Tuning a minibinder against a bacterial tRNA methyltransferase

The target is a putative bacterial tRNA (cytidine(34)-2'-O)-methyltransferase.

Target sequence: MLFNIVLVEPEIPANTGNIARTCSVTGCSLHLVKPLGFSIEDKYLKRAGLDYWNTLDINLYNNLDDFLAKTNPALLYYATTKAKRGFTEIAYPTGAYFVFGKETKGLPEMLLRKEQERCIRVPMGFQARSLNLSNTVAIVVYEAFRQHGFQGLS

Starting binder sequence: SPYEDISEEEKEAMRAMLEQWIGYDPNAEELLEKLENGELTEEEIDTLRIMLKIYEVIAKSEQ

Backbone model:
């Protein structure tokens, strides 16, 4: 069972780490669309001996257009608070991509206007503040798995 | 225990990473304090380790 989690220009590194952990425990592939805004000197990475998370499937893209050009538009679903449909109102195919925008601004308005029928929303209370990105991702991913009977998960 | 196995080299990498997060990630200063005091939860350690791995993947892609 494979779903795909896409972070477009993620801004808060700890959210990216938490989302990657969700991908690891569910078998989802992680897709990161640059710019990412975070780096570290290579000497620290080499000295740390990073001998973990080797099975995490991480995919990098130069920009949003690069990502869109390399994926099937029929499999893409865009998370936005502006969507007409709630995230449970769409049946997700195997191999679906769930696309999330940057923490401060979400996805580009032009993309969302063009792709309205593929946008999904996590419902919240009337006076609710925004959800942390990693929580929103987990909610959407586990609904997709619920629709597929949690295949591959126990 | 994974919590007791943070090497000094790994801790140094986490520190360097968290110092660069200051001003970007609102939790950076708290996580840095927890790292230095040995107070990180298992979940926090996993998150930091995964981020170091992501940085490694990014660094390799730029070679």
């Amino acid at each position: 069972m494979l779903f795909n989690i896409v972070l477009v220009e993620p801004e808060i590194p700890a959210n990216t780490g938490n989302i990657a952990r969700t991908c690891s425990v569910t078998g989802c592939s992680l897709h990161l669309v640059k710019p990412l805004g975070f780096s570290i000197e290579d000497k620290y990475l080499k000295r740390a001996g990073l001998d973990y998370w080797n099975t995490l499937d991480i995919n990098l893209y130069n920009n949003l257009d690069d990502f869109l050009a390399k994926t099937n538009p029929a499999l893409l679903y865009y998370a936005t608070t502006k969507a007409k449909r709630g995230f449970t109102e769409i049946a997700y195919p195997t191999g679906a991509y769930f696309v999330f925008g940057k923490e401060t601004k979400g996805l580009p308005e032009m993309l969302l206007r063009k792709e309205q029928e593929r946008c999904i929303r996590v419902p919240m209370g009337f006076q609710a503040r925004s959800l942390n990105l990693s929580n929103t991702v987990a909610i959407v991913v586990y609904e997709a798995f619920r629709q597929h009977g949690f295949q591959g998960l126990s | 225990s994974p919590y007791e196995d943070i090497s000094e080299e790994e801790k140094e990498a986490m520190r360097a990473m968290l110092e660069q997060w200051i001003g970007y990630d609102p939790n950076a200063e708290e996580l840095l304090e927890k790292l230095e005091n040995g107070e990180l939860t298992e979940e926090e350690i996993d998150t930091l380790r995964i981020m170091l791995k992501i940085y490694e993947v990014i660094a390799k892609s730029e070679q």

Every structure and binding effect described here is a computer prediction, not a measurement.

Does the binder bind better in the model with Trp21 to Leu? This tryptophan, in the binder's first helix, rests against the target's Pro13 and Ala14.

Result: No, predicted binding is far worse, and the starting design remains the current lead. Leucine reaches target Pro13 and Ile40 but misses Ala14, and earlier residues in the helix let go of target Tyr44. The broad ring probably covers this patch in a way leucine cannot.

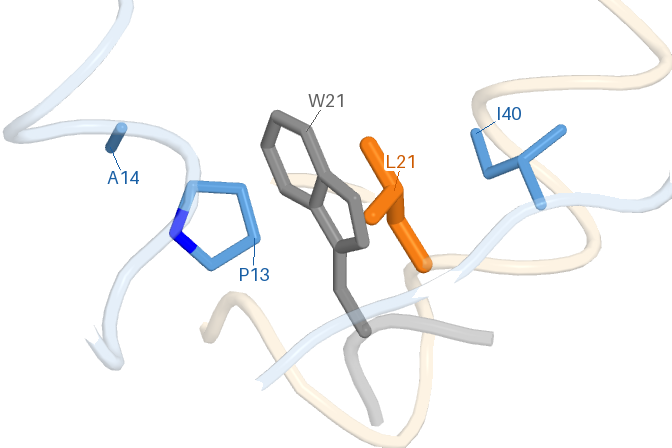
Binder Trp21 to Leu beside target Pro13, Ala14 and Ile40, with the old side chain gray, the new one orange and target residues blue. In every panel, a dashed line is a polar contact in that particular model; the description keeps to bonds found in a majority of the models.

Would swapping the current lead for the Tyr24 to Lys mutant improve predicted binding? Tyr24 sits in a binder loop and only grazes the target's Glu11 and Ile12.

Result: Yes, an improvement, and this mutant becomes the current lead. Lysine hydrogen bonds to the backbone of target Gly37. A flexible side chain tipped with a donor may suit this exposed backbone better than a loosely placed ring.

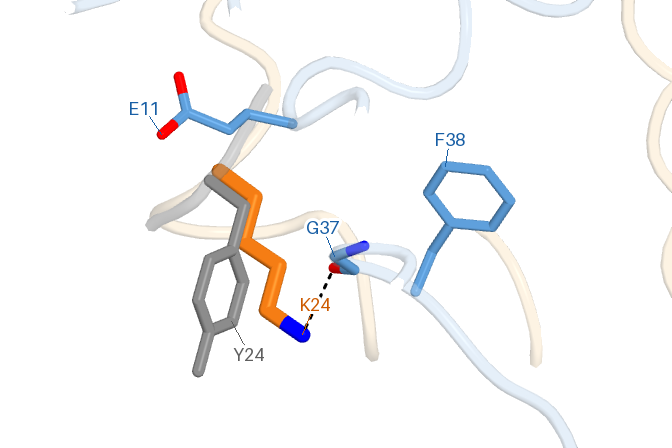
Binder Tyr24 to Lys, with target Glu11, Gly37 and Phe38.

Should Glu12 to Arg be considered a predicted gain-of-binding mutation? In the binder's first helix, Glu12 lies against target Tyr44 and forms a salt bridge with target Arg47.

Result: No, modelled binding is neutral, so the lead stands. The new arginine puts a positive charge near target Arg47 at no evident cost, suggesting that the salt bridge contributes little.

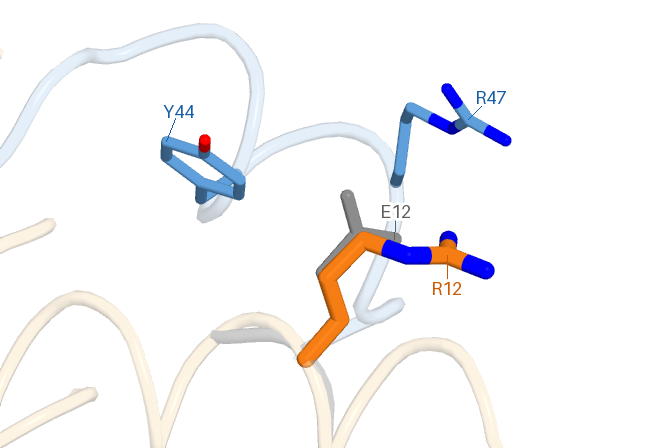
Binder Glu12 to Arg, with target Tyr44 and Arg47.

Is the binder predicted to bind better with Ala16 to Ile? This small first-helix residue touches the target's Ile40 and Tyr44.

Result: Yes, better, and the mutant takes over as lead, keeping Lys24. Isoleucine meets the same partners, probably burying more of their hydrophobic surface. The gain comes even though binder Glu12 loses its salt bridge, Glu10 its hydrogen bond to target Tyr52, and Ala13 its contact with target Tyr44.

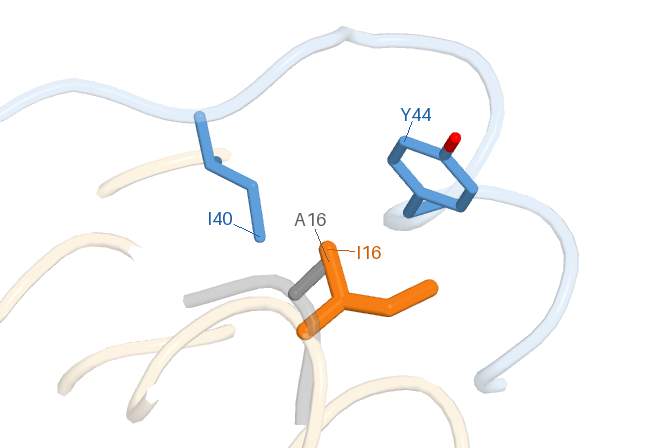
Binder Ala16 to Ile, with target Ile40 and Tyr44.

Would replacing the current lead with the Val57 to Lys mutant improve modelled binding? Val57, in the binder's third helix, packs against Ile58 on a target strand.

Result: No, a setback, and valine stays. Lysine still touches target Ile58, but binder Lys53 loses its hydrogen bond to target Asn54. A charged side chain is probably a poor match for this hydrophobic surface.

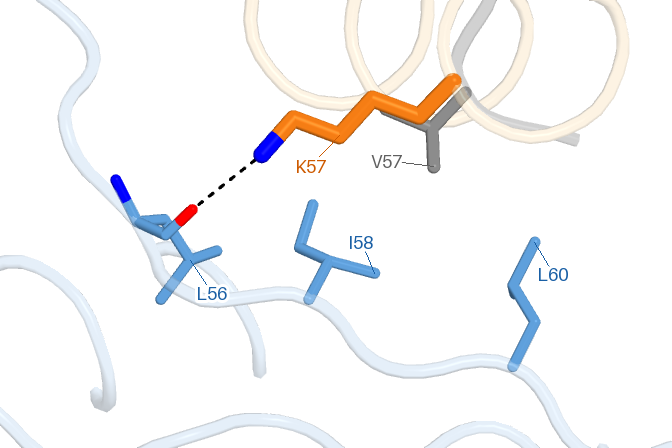
Binder Val57 to Lys, with target Leu56, Ile58 and Leu60.

Does Trp21 to Phe count as a predicted gain of binding? The lead's tryptophan still covers target Pro13 and Ala14.

Result: No, it loses a great deal of predicted binding and is dropped. Phenylalanine keeps Pro13 but, like leucine, misses Ala14, and binder Lys53 loses its bond to target Asn54. An aromatic ring alone seems insufficient, with tryptophan's larger one needed to span both residues.

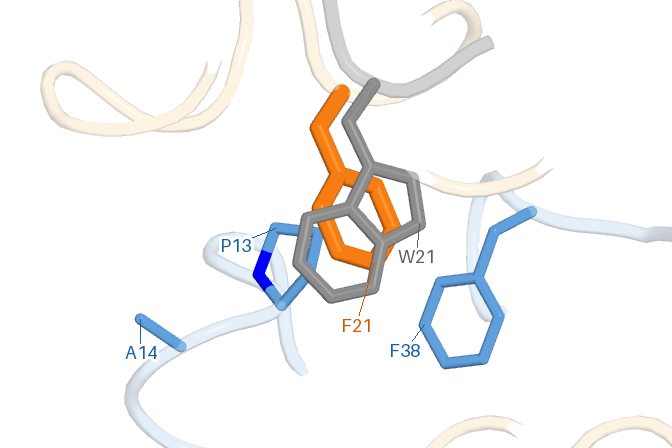
Binder Trp21 to Phe, with target Pro13, Ala14 and Phe38.

Does the model show better binding with Glu56 to His? This third-helix glutamate leans on Leu50 in a target loop.

Result: No, about the same, and the lead is unchanged. Histidine touches target Leu45, Gly49 and Leu50 and hydrogen bonds to the backbone of Ala48, while binder Leu52 shifts from Leu50 to Ala48. These new contacts do not explain the flat outcome.

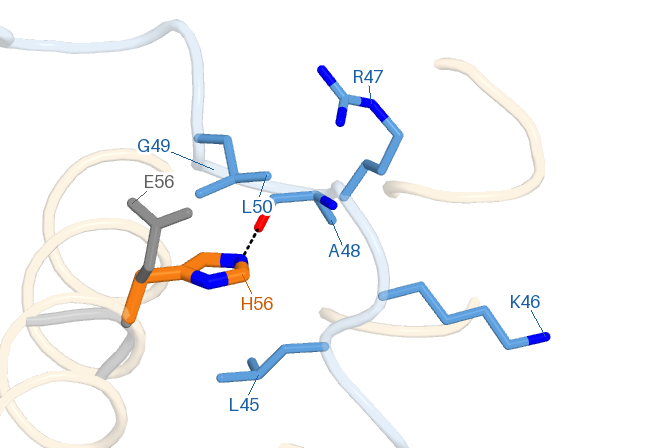
Binder Glu56 to His, with target Leu45, Ala48, Gly49 and Leu50.

Would the Leu52 to Val mutant improve on the current lead's predicted binding? Leu52, also in the binder's third helix, packs against target Leu50.

Result: No, a step back, so leucine is kept. Valine makes no lasting contact with the target. It is probably too short to reach Leu50, and its branching next to the backbone is also less comfortable in a helix.

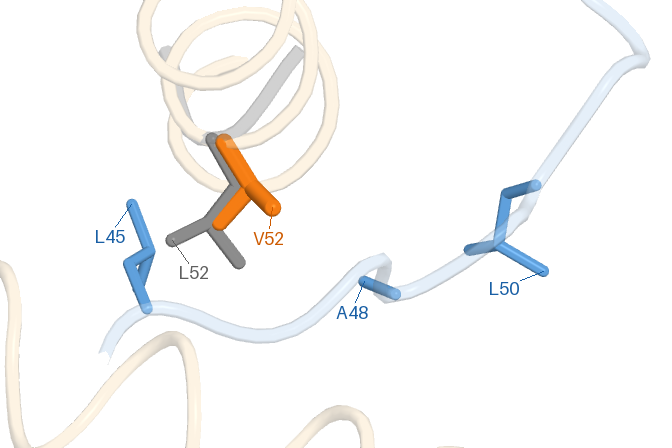
Binder Leu52 to Val, with target Leu45, Ala48 and Leu50.

Should Ile50 to Phe be considered a gain of binding in the model? From the binder's third helix, Ile50 nestles among target Gly17, Ala20, Arg21, Trp53 and Leu56.

Result: No, predicted binding is neutral, and isoleucine stays. Phenylalanine keeps most of those partners, exchanging Trp53 for Ser24. The site seems able to hold a larger hydrophobic group without rewarding it.

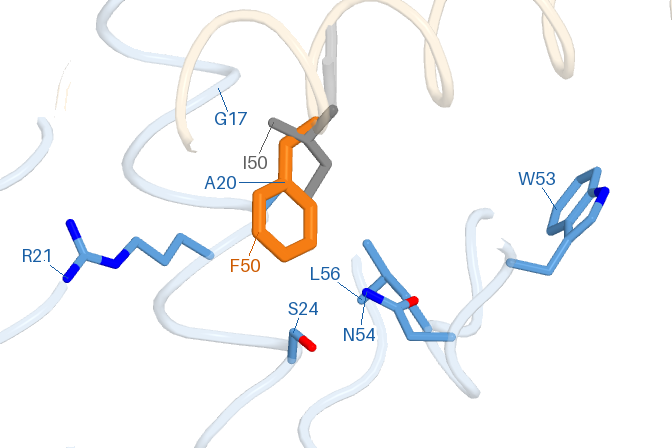
Binder Ile50 to Phe, with target Gly17, Ala20, Arg21, Ser24, Trp53 and Leu56.

Is the binder expected to bind better with Met51 to Trp? This third-helix methionine fits against the target's Pro13, Thr16, Gly17 and Phe38.

Result: No, far worse, and the lead holds. Tryptophan touches the same residues and even hydrogen bonds to the backbone of Pro13, but binder Lys53 loses its bond to target Asn54. The rigid, bulky ring may disturb how the helix sits.

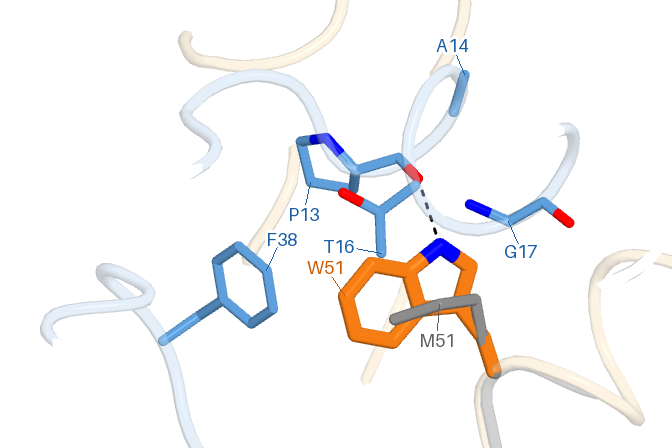
Binder Met51 to Trp, with target Pro13, Thr16, Gly17 and Phe38.

Would swapping the current lead for the Met51 to Leu mutant improve computed binding? The mutation replaces the same methionine, lodged among target Pro13, Thr16, Gly17 and Phe38.

Result: No, a large setback, so methionine stays. Leucine falls short of Phe38, and binder Asp46 and Lys53 lose their holds on target Trp53 and Asn54. With both a bulkier and a shorter, branched replacement faring badly, the pocket appears to favor methionine's slender, flexible reach.

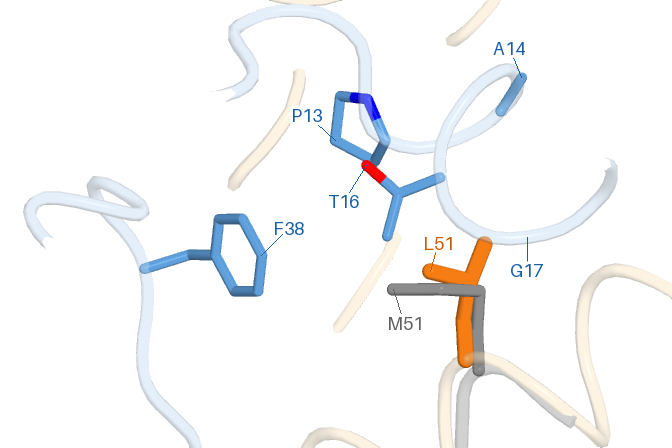
Binder Met51 to Leu, with target Pro13, Thr16, Gly17 and Phe38.

Is Glu12 to Asp a predicted gain-of-binding mutation? In the current lead, this first-helix glutamate no longer has a consistent partner on the target.

Result: No, modelled binding is neutral, and the mutation is left behind. Aspartate restores a salt bridge with target Arg47. Since neither attraction nor repulsion shifts the outcome here, the pair is probably too exposed to water to matter much.

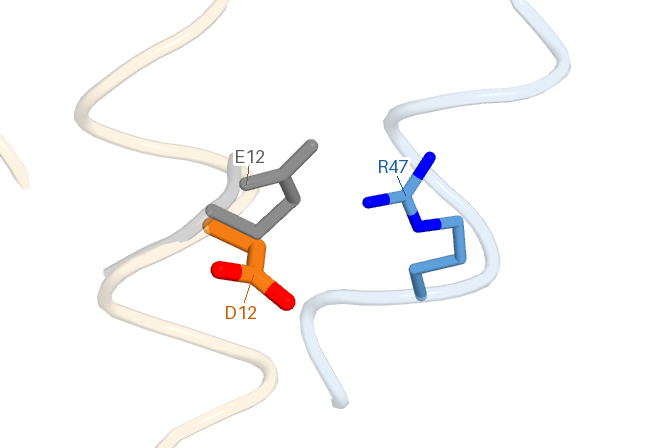
Binder Glu12 to Asp, with target Arg47.

Does the binder bind better in the model with Asp46 to Val? Early in the binder's third helix, Asp46 forms a salt bridge with target Arg21 and packs against both that residue and Trp53.

Result: No, about the same, and aspartate is retained. Valine gives up the salt bridge but still touches both residues. Either the charge pair is worth little, or hydrophobic packing makes up for it.

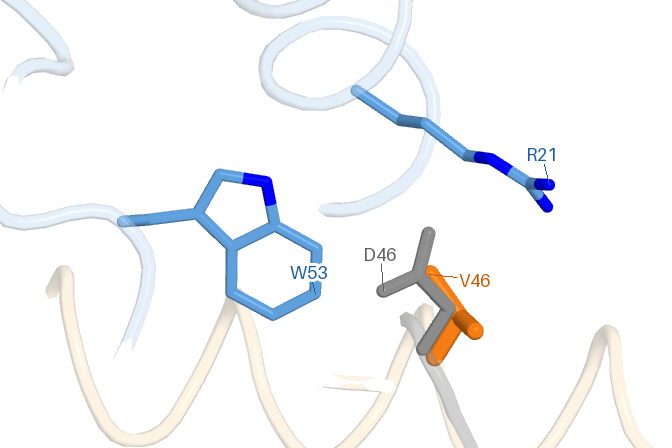
Binder Asp46 to Val, with target Arg21 and Trp53.

Would moving to the Ile54 to Leu mutant improve predicted binding? Ile54, in the binder's third helix, lightly brushes target Thr16, Ala20, Leu30, Leu32 and Ile58.

Result: No, a major setback, and the lead stands. Leucine packs against target Leu32 and Ile58, while binder Asp46 and Lys53 lose contact with target Trp53 and Asn54. The different branching may nudge the helix out of place, though the contacts do not fully explain so large a drop.

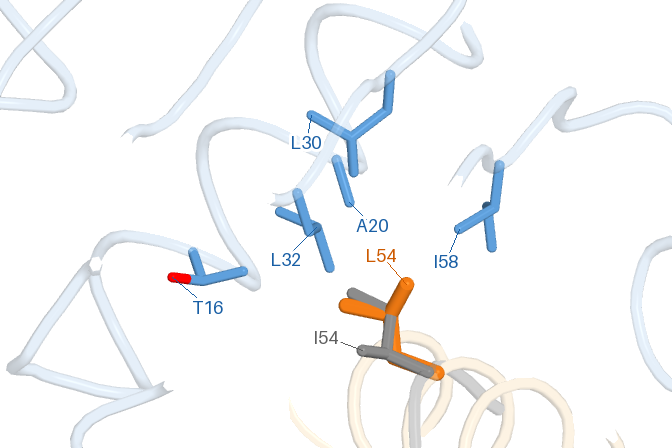
Binder Ile54 to Leu, with target Thr16, Ala20, Leu30, Leu32 and Ile58.

Should Glu10 to Ala be considered a predicted gain of binding? This glutamate in the binder's first helix makes only glancing contact with target Ala48 and Tyr52.

Result: No, it loses binding in the model and is not kept. Alanine has no stable target contact, and binder Asp46 comes away from target Trp53. That separation also occurs in the neutral Ile50 to Phe mutant, so the cause is unclear.

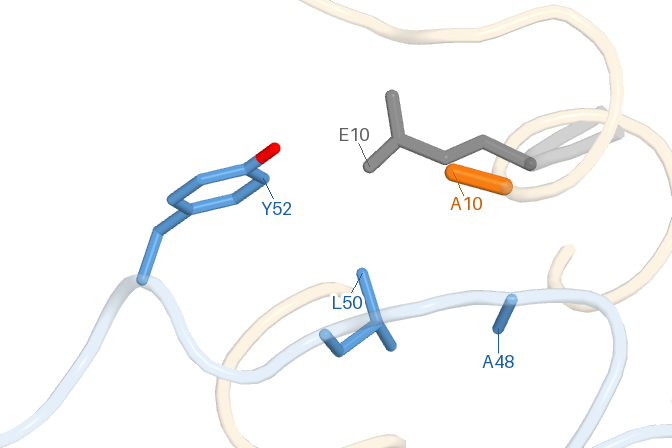
Binder Glu10 to Ala, with target Ala48, Leu50 and Tyr52.

Is the binder predicted to bind better with Tyr55 to Pro? This third-helix tyrosine lies along a target loop, against Phe38, Ser39, Ile40 and Leu45.

Result: No, far worse, so tyrosine stays. The binder shifts on the target, leaving proline against Ile40, Asp42 and Leu45, and binder Asp46 and Ile50 both lose target Trp53. Proline removes a broad ring and cannot donate the backbone hydrogen bond a helix needs, and both probably hurt.

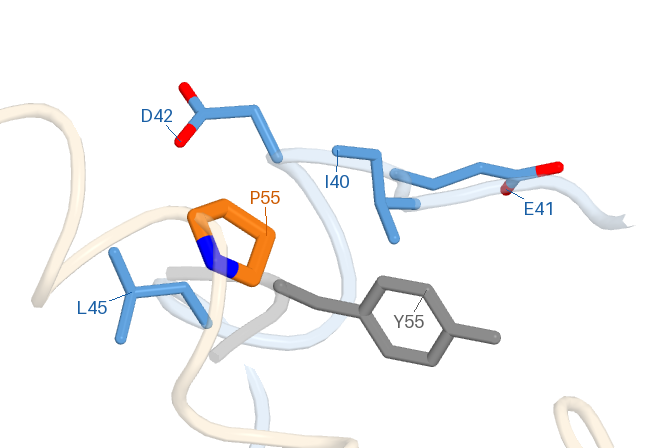
Binder Tyr55 to Pro, with the old binder laid onto the new pose, beside target Ile40, Asp42 and Leu45.

Would swapping the current lead for the Thr47 to Ile mutant improve modelled binding? Thr47, in the binder's third helix, touches target Gly17 and hydrogen bonds to target Asn18.

Result: Yes, an improvement, and this mutant is the new lead, alongside Ile16 and Lys24. Isoleucine gives up the hydrogen bond but packs against target Ala14, Gly17 and Asn18. Small alanine and glycine leave a shallow surface on the target helix, where hydrophobic coverage seems worth more than the polar bond.

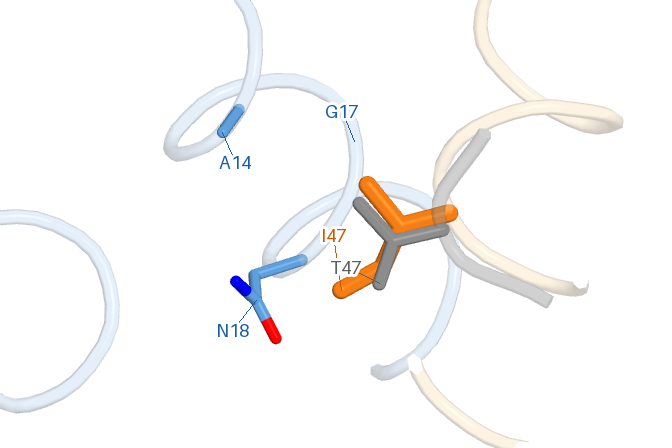
Binder Thr47 to Ile, with target Ala14, Gly17 and Asn18.

Does Ile58 to Val qualify as a predicted gain-of-binding mutation? Near the end of the binder's third helix, Ile58 contacts target Leu36 and Leu60.

Result: No, computed binding is neutral, and the lead keeps isoleucine. Valine holds on to Leu60 but loses Leu36, while binder Ile16 settles against target Ile40. This position seems to tolerate a slightly smaller hydrophobic residue.

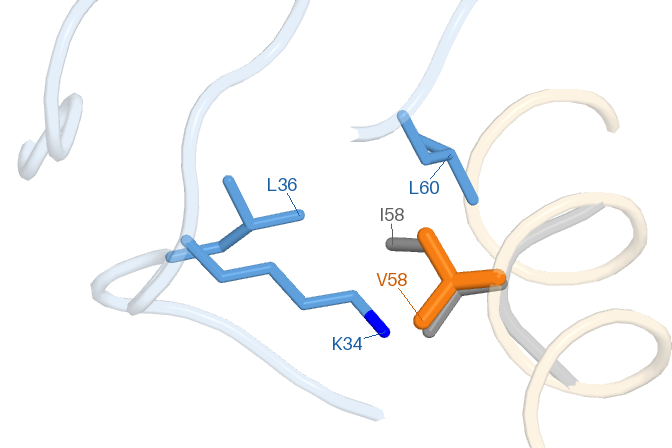
Binder Ile58 to Val, with target Lys34, Leu36 and Leu60.

Does the model show better binding with Leu31 to Phe? Leu31 belongs to the binder's second helix and has no regular contact with the target.

Result: No, about the same, and leucine stays. Phenylalanine reaches target Ala14, but binder Trp21 and Ile47 already cover that residue, perhaps leaving little to gain.

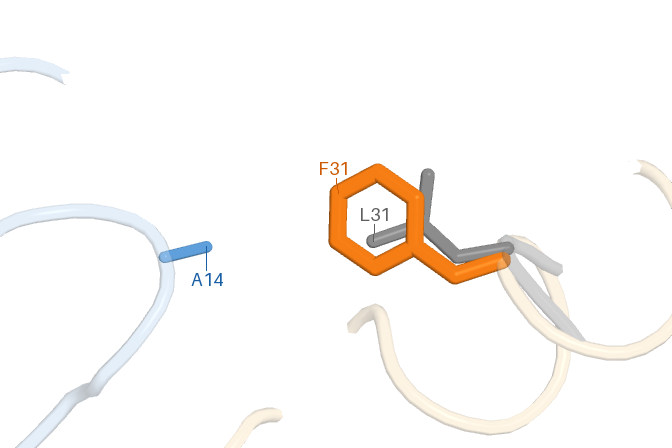
Binder Leu31 to Phe, with target Ala14.

The best design overall carries Ala16 to Ile, Tyr24 to Lys and Thr47 to Ile. It is predicted to bind far better than the starting design, and its interface is modelled with confidence.

Final binder sequence: SPYEDISEEEKEAMRIMLEQWIGKDPNAEELLEKLENGELTEEEIDILRIMLKIYEVIAKSEQ

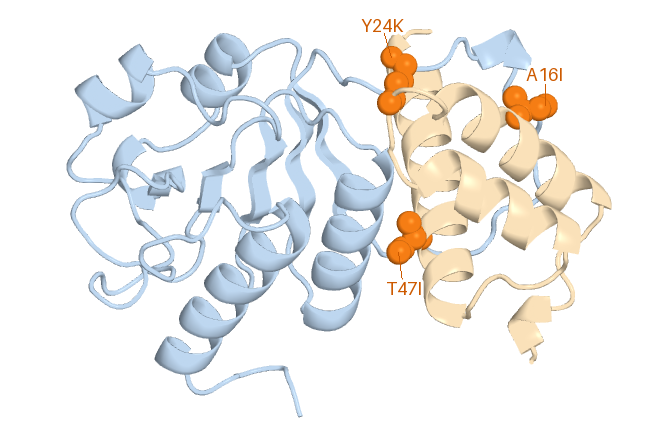
The whole final complex, with the target pale blue, the binder pale orange and the side chains that differ from the start as orange spheres.

So what does this target want? The predictions favor closely fitted hydrophobic side chains around target Pro13, Ala14, Gly17 and Phe38. On the binder, that means tryptophan at 21, methionine at 51 and isoleucine over threonine at 47, with isoleucine at 54 and tyrosine at 55 continuing along the third helix. They also favor isoleucine over alanine at 16, facing target Tyr44, a leucine at 52 long enough to reach target Leu50, and an uncharged valine at 57. Binder positions 50 and 58 allow some variation in hydrophobic size.

Among the binder's polar residues, the predictions favor keeping Glu10 and prefer lysine to tyrosine at 24, although the lysine's bond to target Gly37 comes and goes and is not a steady feature of the final model. The bond from binder Lys53 to target Asn54 disappears in many of the weaker mutants, so it may signal a well-seated helix. Salt bridges from binder positions 12 and 46 make little predicted difference, as do the added contacts at 31 and 56.

The changes to avoid, by these predictions, are a smaller side chain at binder position 21 or 52, a positive charge at 57, proline at 55, and even seemingly mild leucine substitutions at 51 and 54.